The target is a BRO-N domain-containing protein from Staphylococcus.

Target sequence: MIKQIFNDKEIRFIEKEDEYWAVAGDVAKVLGYSHTPHMTRLLDESEKAVHNVVTVKGKQNAVIILEIGIYEAIWNSRRDEAQEF

Starting minibinder sequence: MSVFFDAIRILIDLDQIPEGFEDAAEELVEEFSKNDDDESRFKVLLIRMGLVADAIRKADPEGAAELEREYQALRREFRALYERIRRAR

Folding the sequences together gives this model.
Amino acid sequence: MIKQIFNDKEIRFIEKEDEYWAVAGDVAKVLGYSHTPHMTRLLDESEKAVHNVVTVKGKQNAVIILEIGIYEAIWNSRRDEAQEF
Amino acid sequence: MSVFFDAIRILIDLDQIPEGFEDAAEELVEEFSKNDDDESRFKVLLIRMGLVADAIRKADPEGAAELEREYQALRREFRALYERIRRAR
């Protein structure tokens, strides 16, 4: 598990089968989604999974999103603001 | 590995600027376009996707429909380049 800091917020990354995944909740916080499902519902099913991640409370199941899904989430965040006008 | 985190950091930094997104993104596209390697082309496509997304946000409904087609065409090009880079890792 690799941790990176973006705007004082942490994103946890997992390398799985030569691909990078990020913990979906961490990405949503950085991008300003109030609800993680708001972000992940827009992604293809192939771009998301459930993975057992280690936290301070022990191992927990978390939604993870594929590298390409991170890019999609960023672009969707930009587009979604336009549709509210 | 480091290219991956560089790309994500660039996109998040651009997304978080309060004003001047279009000018900042265009400056980065111009800078990365000076190089012809796959990593620079990848960053150009990533940023151009953001530019089209921003344009969709600003457009009237007819313009947004046309830009959505452009968005999907760029998205296909990006995914093809992403797959090529991933296989080279």

All structures here were computed, so every effect on binding is a prediction rather than a measurement.

The first variant, F5H, was predicted to bind more weakly than the starting design. In the binder's first helix, Phe5 had rested against the target's Ile2, Gln4 and Phe13. Histidine kept only Gln4, and the neighboring binder residue Phe4 lost touch with the target's Phe13 and Tyr20. The more polar ring was probably a poor partner for this largely hydrophobic patch.

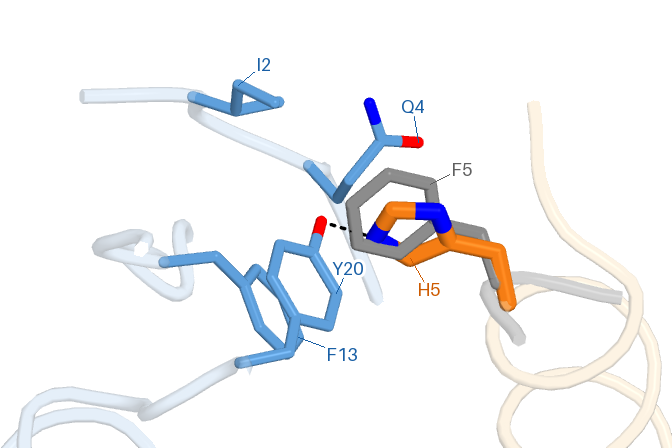
F5H beside target Ile2, Gln4, Phe13 and Tyr20, with the old side chain gray, the new one orange and the target's residues blue. The close-ups each come from a single predicted structure, whose polar contacts are dashed; a bond that most other predictions lack is treated as absent in the text.

R89F also lowered predicted affinity. Arg89, at the binder's C-terminal tip, had formed a salt bridge with the target's Glu67. Phenylalanine has no charge to offer an acid, and it found no lasting contact to replace the bridge.

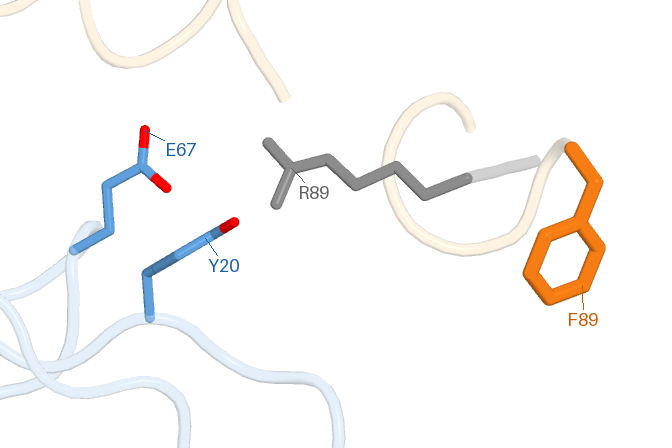
R89F with target Tyr20 and Glu67.

A7N outperformed the starting design in silico and became the baseline. The old alanine and the new asparagine in helix 1 both merely grazed the target's Tyr71, so direct contact did little to explain the gain. Nearby, the binder's Phe4 picked up target Ile70 and its Asp15 picked up target Ile74, while its Ile12 lost target Val30. The helix may have settled a little differently.

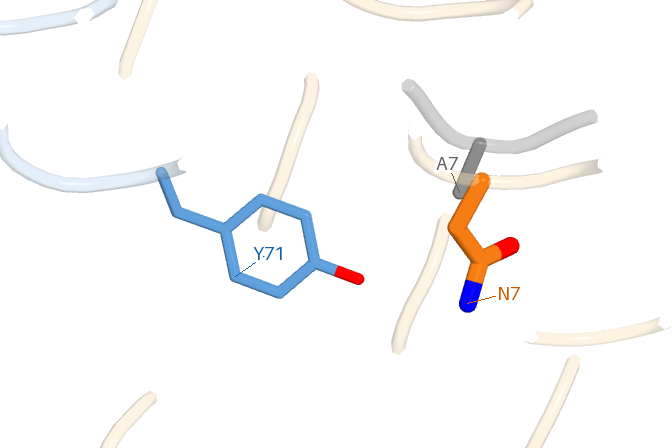
A7N next to target Tyr71.

With R57T, predicted affinity fell below that of the new baseline. Arg57 in helix 3 had lain along the target's Arg79 and Glu81, close to the like charge of target Arg78. Threonine removed that potential repulsion and touched target Arg79 and Ala82, but no longer reached Glu81. A long, positive side chain near that acid may have been worth the crowding of charges.

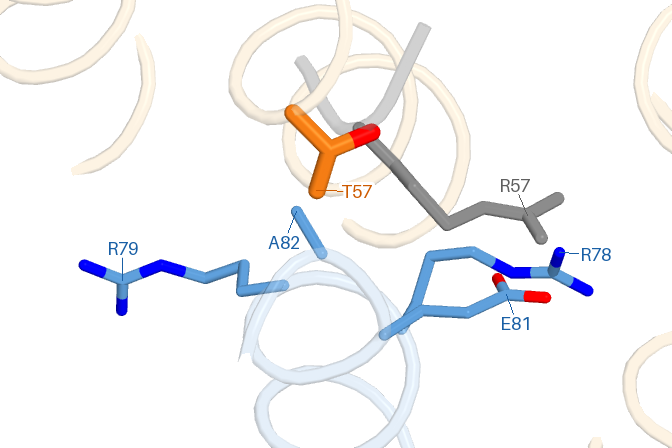
R57T among target Arg78, Arg79, Glu81 and Ala82.

Q16Y left predicted binding about the same, and the baseline stood. Gln16, in helix 1, had hydrogen-bonded to the target's Asn7 and to the backbone of its Val30. Tyrosine preserved the backbone bond and laid its ring against both residues, apparently an even trade for the lost bond to Asn7.

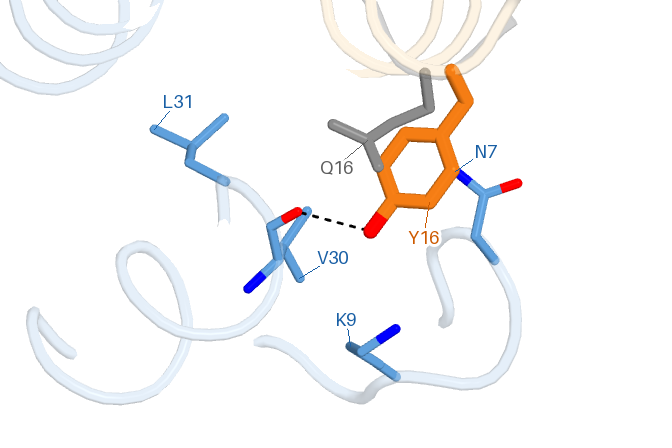
Q16Y with target Asn7, Lys9, Val30 and Leu31.

R75F likewise made no clear difference in silico and was not kept. The binder's Arg75 in helix 4 had paired with target Glu72, whereas phenylalanine leaned against that glutamate and target Trp75. The binder's Arg79 also lost its bridge to Glu72. New nonpolar contact may have offset the missing charge pairs.

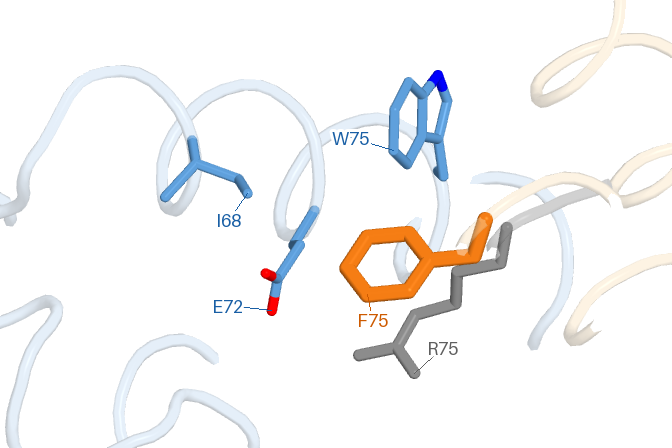
R75F near target Ile68, Glu72 and Trp75.

The F5D variant was predicted to bind more weakly. In the baseline, the binder's Phe5 touched target Ile2, Gln4, Phe13 and Tyr20. Aspartate gave up all of them and put a negative charge near the target's Glu67. As with histidine, the result suggested that this position needed a hydrophobic side chain.

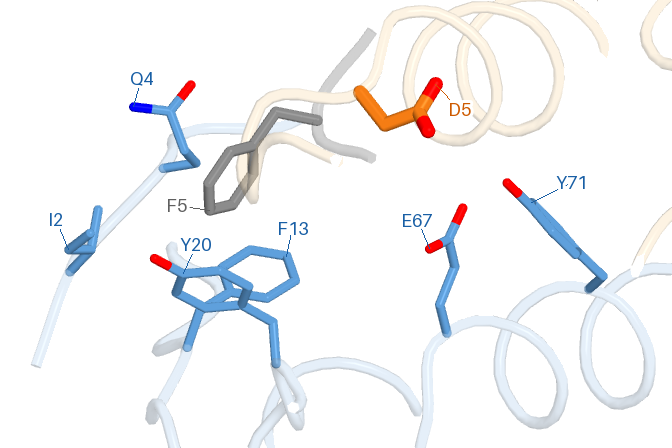
F5D with target Ile2, Gln4, Phe13, Tyr20, Glu67 and Tyr71.

F21I underperformed the baseline in silico by a wide margin. Phe21 in helix 2 had lain against the target's Arg78, which the shorter isoleucine scarcely reached. The binder's Asp15 also lost its backbone hydrogen bond with that arginine. An aromatic face suits arginine's flat, charged end, and the ring may also have helped hold the surrounding binder residues in place.

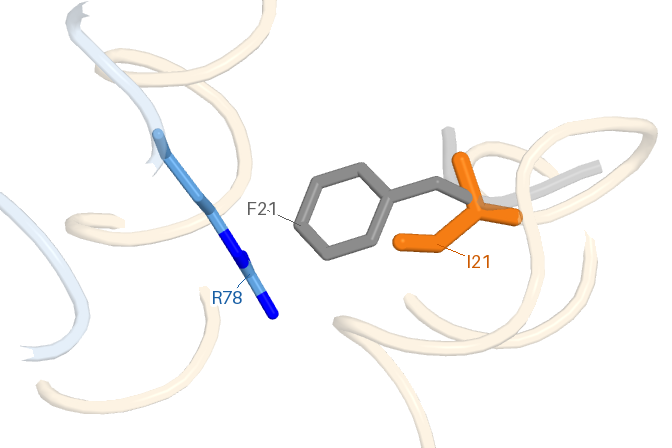
F21I beside target Arg78.

Predicted affinity was lower for R9Y too. Arg9 in helix 1 had hydrogen-bonded to the target's Gln4 and the backbone of its Ile5 while resting on its Phe6. Tyrosine reproduced all of this, so the local contacts did not explain the drop. Losses appeared farther away, including the contact between binder Leu46 and target Trp75, though other contacts formed.

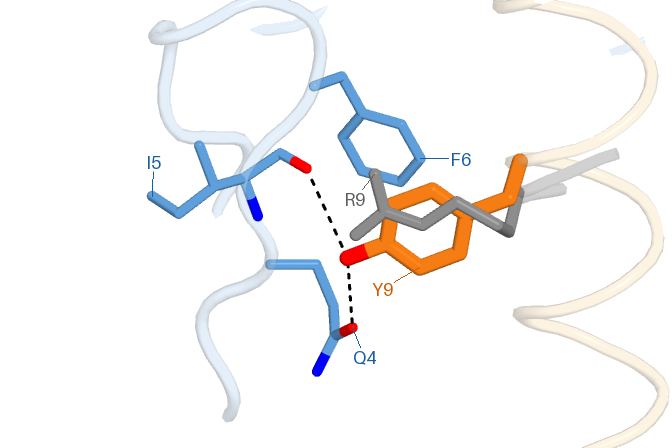
R9Y with target Gln4, Ile5 and Phe6.

R79K was predicted to bind about as well as the baseline, which stayed in place. The binder's Arg79 in helix 4 had bridged to target Glu47 and Glu72 and touched Ile68. Lysine kept Glu72, exchanged Glu47 for Asp44 and let go of Ile68. This acidic part of the target seemed to accept either positive side chain.

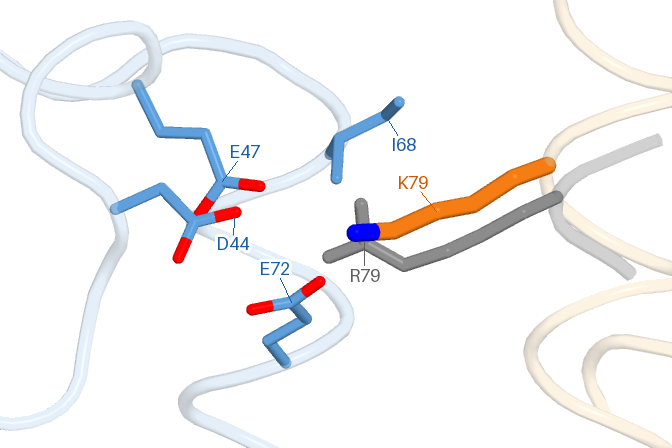
R79K among target Asp44, Glu47, Ile68 and Glu72.

L46F weakened predicted binding. From helix 3, Leu46 had nestled against the target's Tyr71 and Trp75. Phenylalanine retained a backbone hydrogen bond to Trp75 but lost the snug side-chain contacts, and the binder's Phe78 came away from Trp75 as well. The larger, stiffer ring probably did not fit the space.

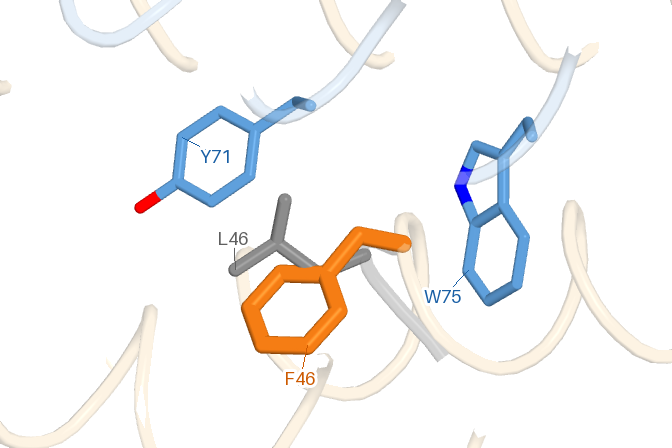
L46F with target Tyr71 and Trp75.

Y82F had no clear effect on predicted affinity and was set aside. At this helix 4 position, tyrosine and phenylalanine both sat against the target's Glu67 and Ile68. The hydroxyl group therefore appeared dispensable.

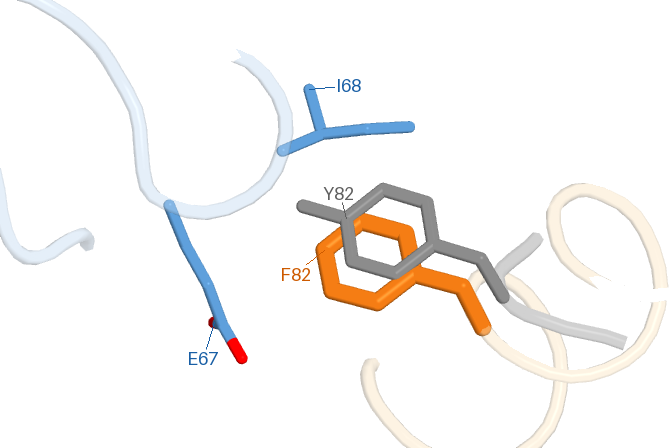
Y82F against target Glu67 and Ile68.

The L46E variant was predicted to bind far more weakly. Glutamate only brushed the target's Tyr71 and Trp75, and the backbone hydrogen bond seen with leucine disappeared. Placing a charge among these aromatic rings was probably costly. Together with L46F, this suggested that the site required both nonpolar character and a suitable shape.

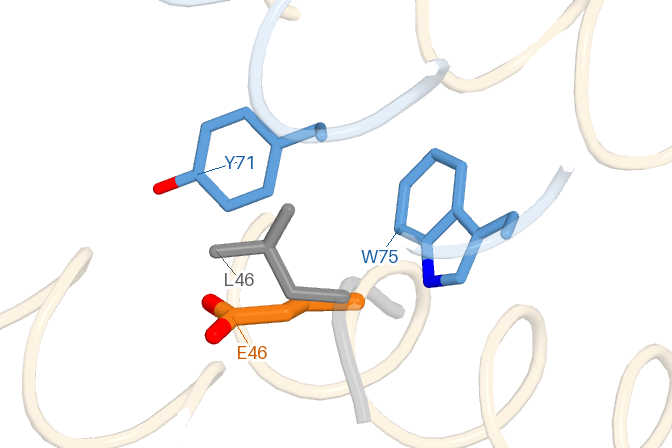
L46E with target Tyr71 and Trp75.

N7D performed on a par with the baseline in silico, so asparagine stayed. The binder's Asn7 had made only glancing contact with target Tyr71. Aspartate sat near the like charge of target Glu67, but the binder's Arg86 gained a salt bridge to that glutamate, perhaps compensating. An acid was evidently easier to accommodate here than at position 5.

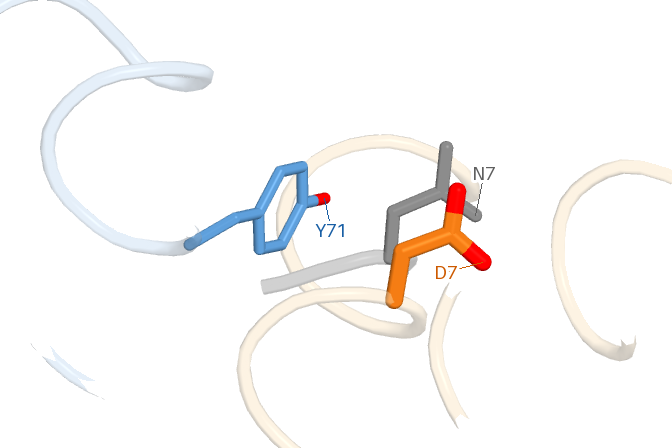
N7D next to target Tyr71.

A53E lowered predicted affinity. Ala53 in helix 3 had fitted closely against the target's Arg78 and Arg79. Although an acid might seem a natural partner for them, glutamate bridged to neither and only skimmed target Trp75. The adjacent binder residue Asp54 also lost its close packing with Arg78, suggesting that there was room here only for something small.

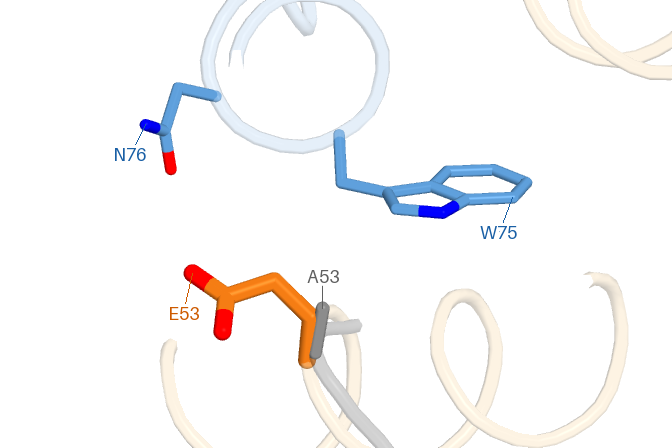
A53E near target Trp75 and Asn76, with the old binder laid onto the new pose.

F5L was predicted to bind more tightly, and it joined A7N in the baseline. Leucine held on to the target's hydrophobic Ile2 and Phe13 while giving up the phenylalanine's contacts with Gln4 and Tyr20. Meanwhile, the binder's Met1 gained contacts with target Ile2 and Glu15 and a backbone hydrogen bond to Tyr20. Unlike histidine and aspartate, leucine kept the position nonpolar, and its smaller size may have let the binder's N-terminus move in.

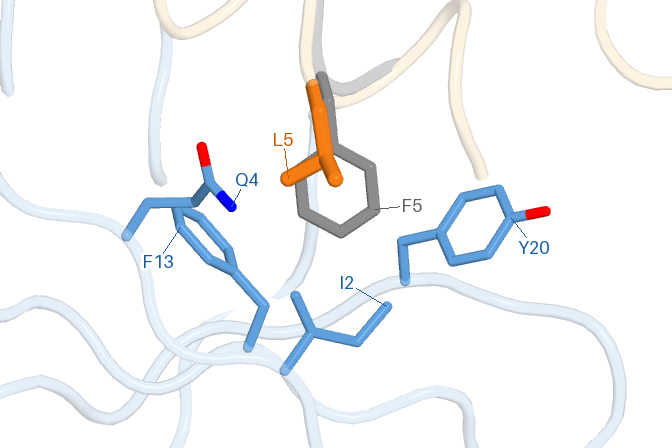
F5L with target Ile2, Gln4, Phe13 and Tyr20.

Against this baseline, F42L underperformed in silico. Phe42 in helix 3 had touched the target's Tyr71, but leucine made no persistent contact with the target, and the binder's Leu46 lost its packing against target Trp75. The same substitution that helped at position 5 seemed to leave this side chain too short.

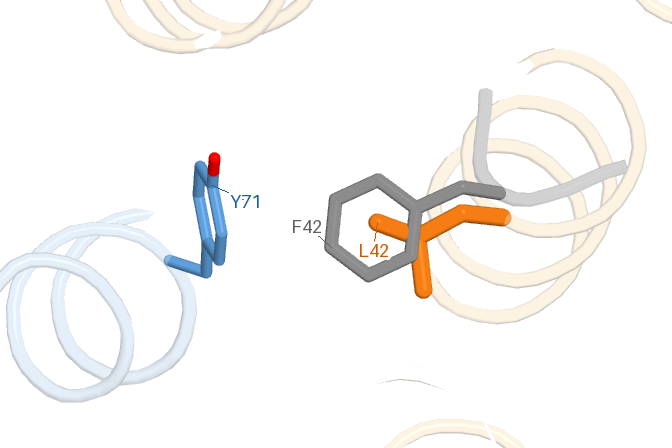
F42L beside target Tyr71.

For R9V, predicted affinity was much lower. Valine still touched the target's Phe6 but could not replace arginine's hydrogen bond to the backbone of target Ile5, and the binder's Ile8 lost contact with Phe6. Valine is also less comfortable in a helix. Since tyrosine had kept the hydrogen bond and still fallen short, arginine's length, flexibility or charge probably mattered as well.

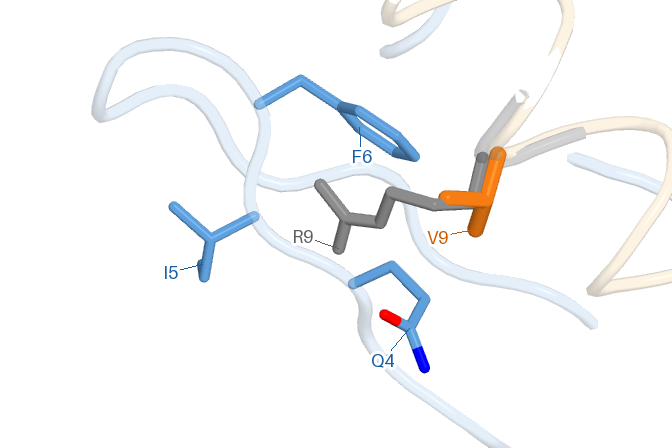
R9V with target Gln4, Ile5 and Phe6.

The best design overall carried F5L+A7N. It was predicted to bind far more tightly than the starting design, and its interface was modeled with confidence.

Final minibinder sequence: MSVFLDNIRILIDLDQIPEGFEDAAEELVEEFSKNDDDESRFKVLLIRMGLVADAIRKADPEGAAELEREYQALRREFRALYERIRRAR

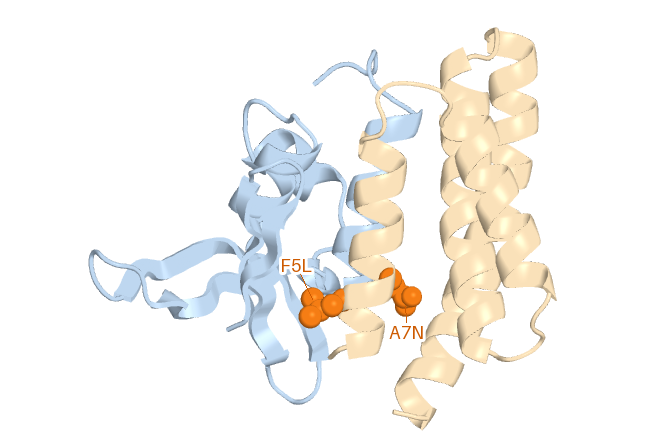
The final complex, with the target pale blue, the binder pale orange and the side chains that differ from the start shown as orange spheres.

For this target, the predictions favor a well-fitted hydrophobic center. Binder Phe4, Leu5, Ile8, Leu11 and Ile12 covered the surface formed by the target's Ile2, Phe6, Phe13, Ile70, Tyr71 and Ile74, while binder Phe42, Leu46, Met49 and Phe78 gathered around target Tyr71 and Trp75. Among the side chains tried, leucine was preferred at binder positions 5 and 46 and phenylalanine at 42. Around target Arg78, the models favor an aromatic ring at binder position 21, a small residue at 53 and arginine at 57, alongside the salt bridges from binder Asp15 and Asp54.

Toward the edges, the predictions favor arginine at binder position 9 for the target's strand, arginine at 89 for target Glu67, and asparagine or aspartate over alanine at 7. Binder positions 16, 75, 79 and 82 each tolerated the alternative tried. The changes they argue against are polar or charged residues at 5, extra bulk or charge at 46 and 53, and shorter side chains at 9, 21, 42 and 57.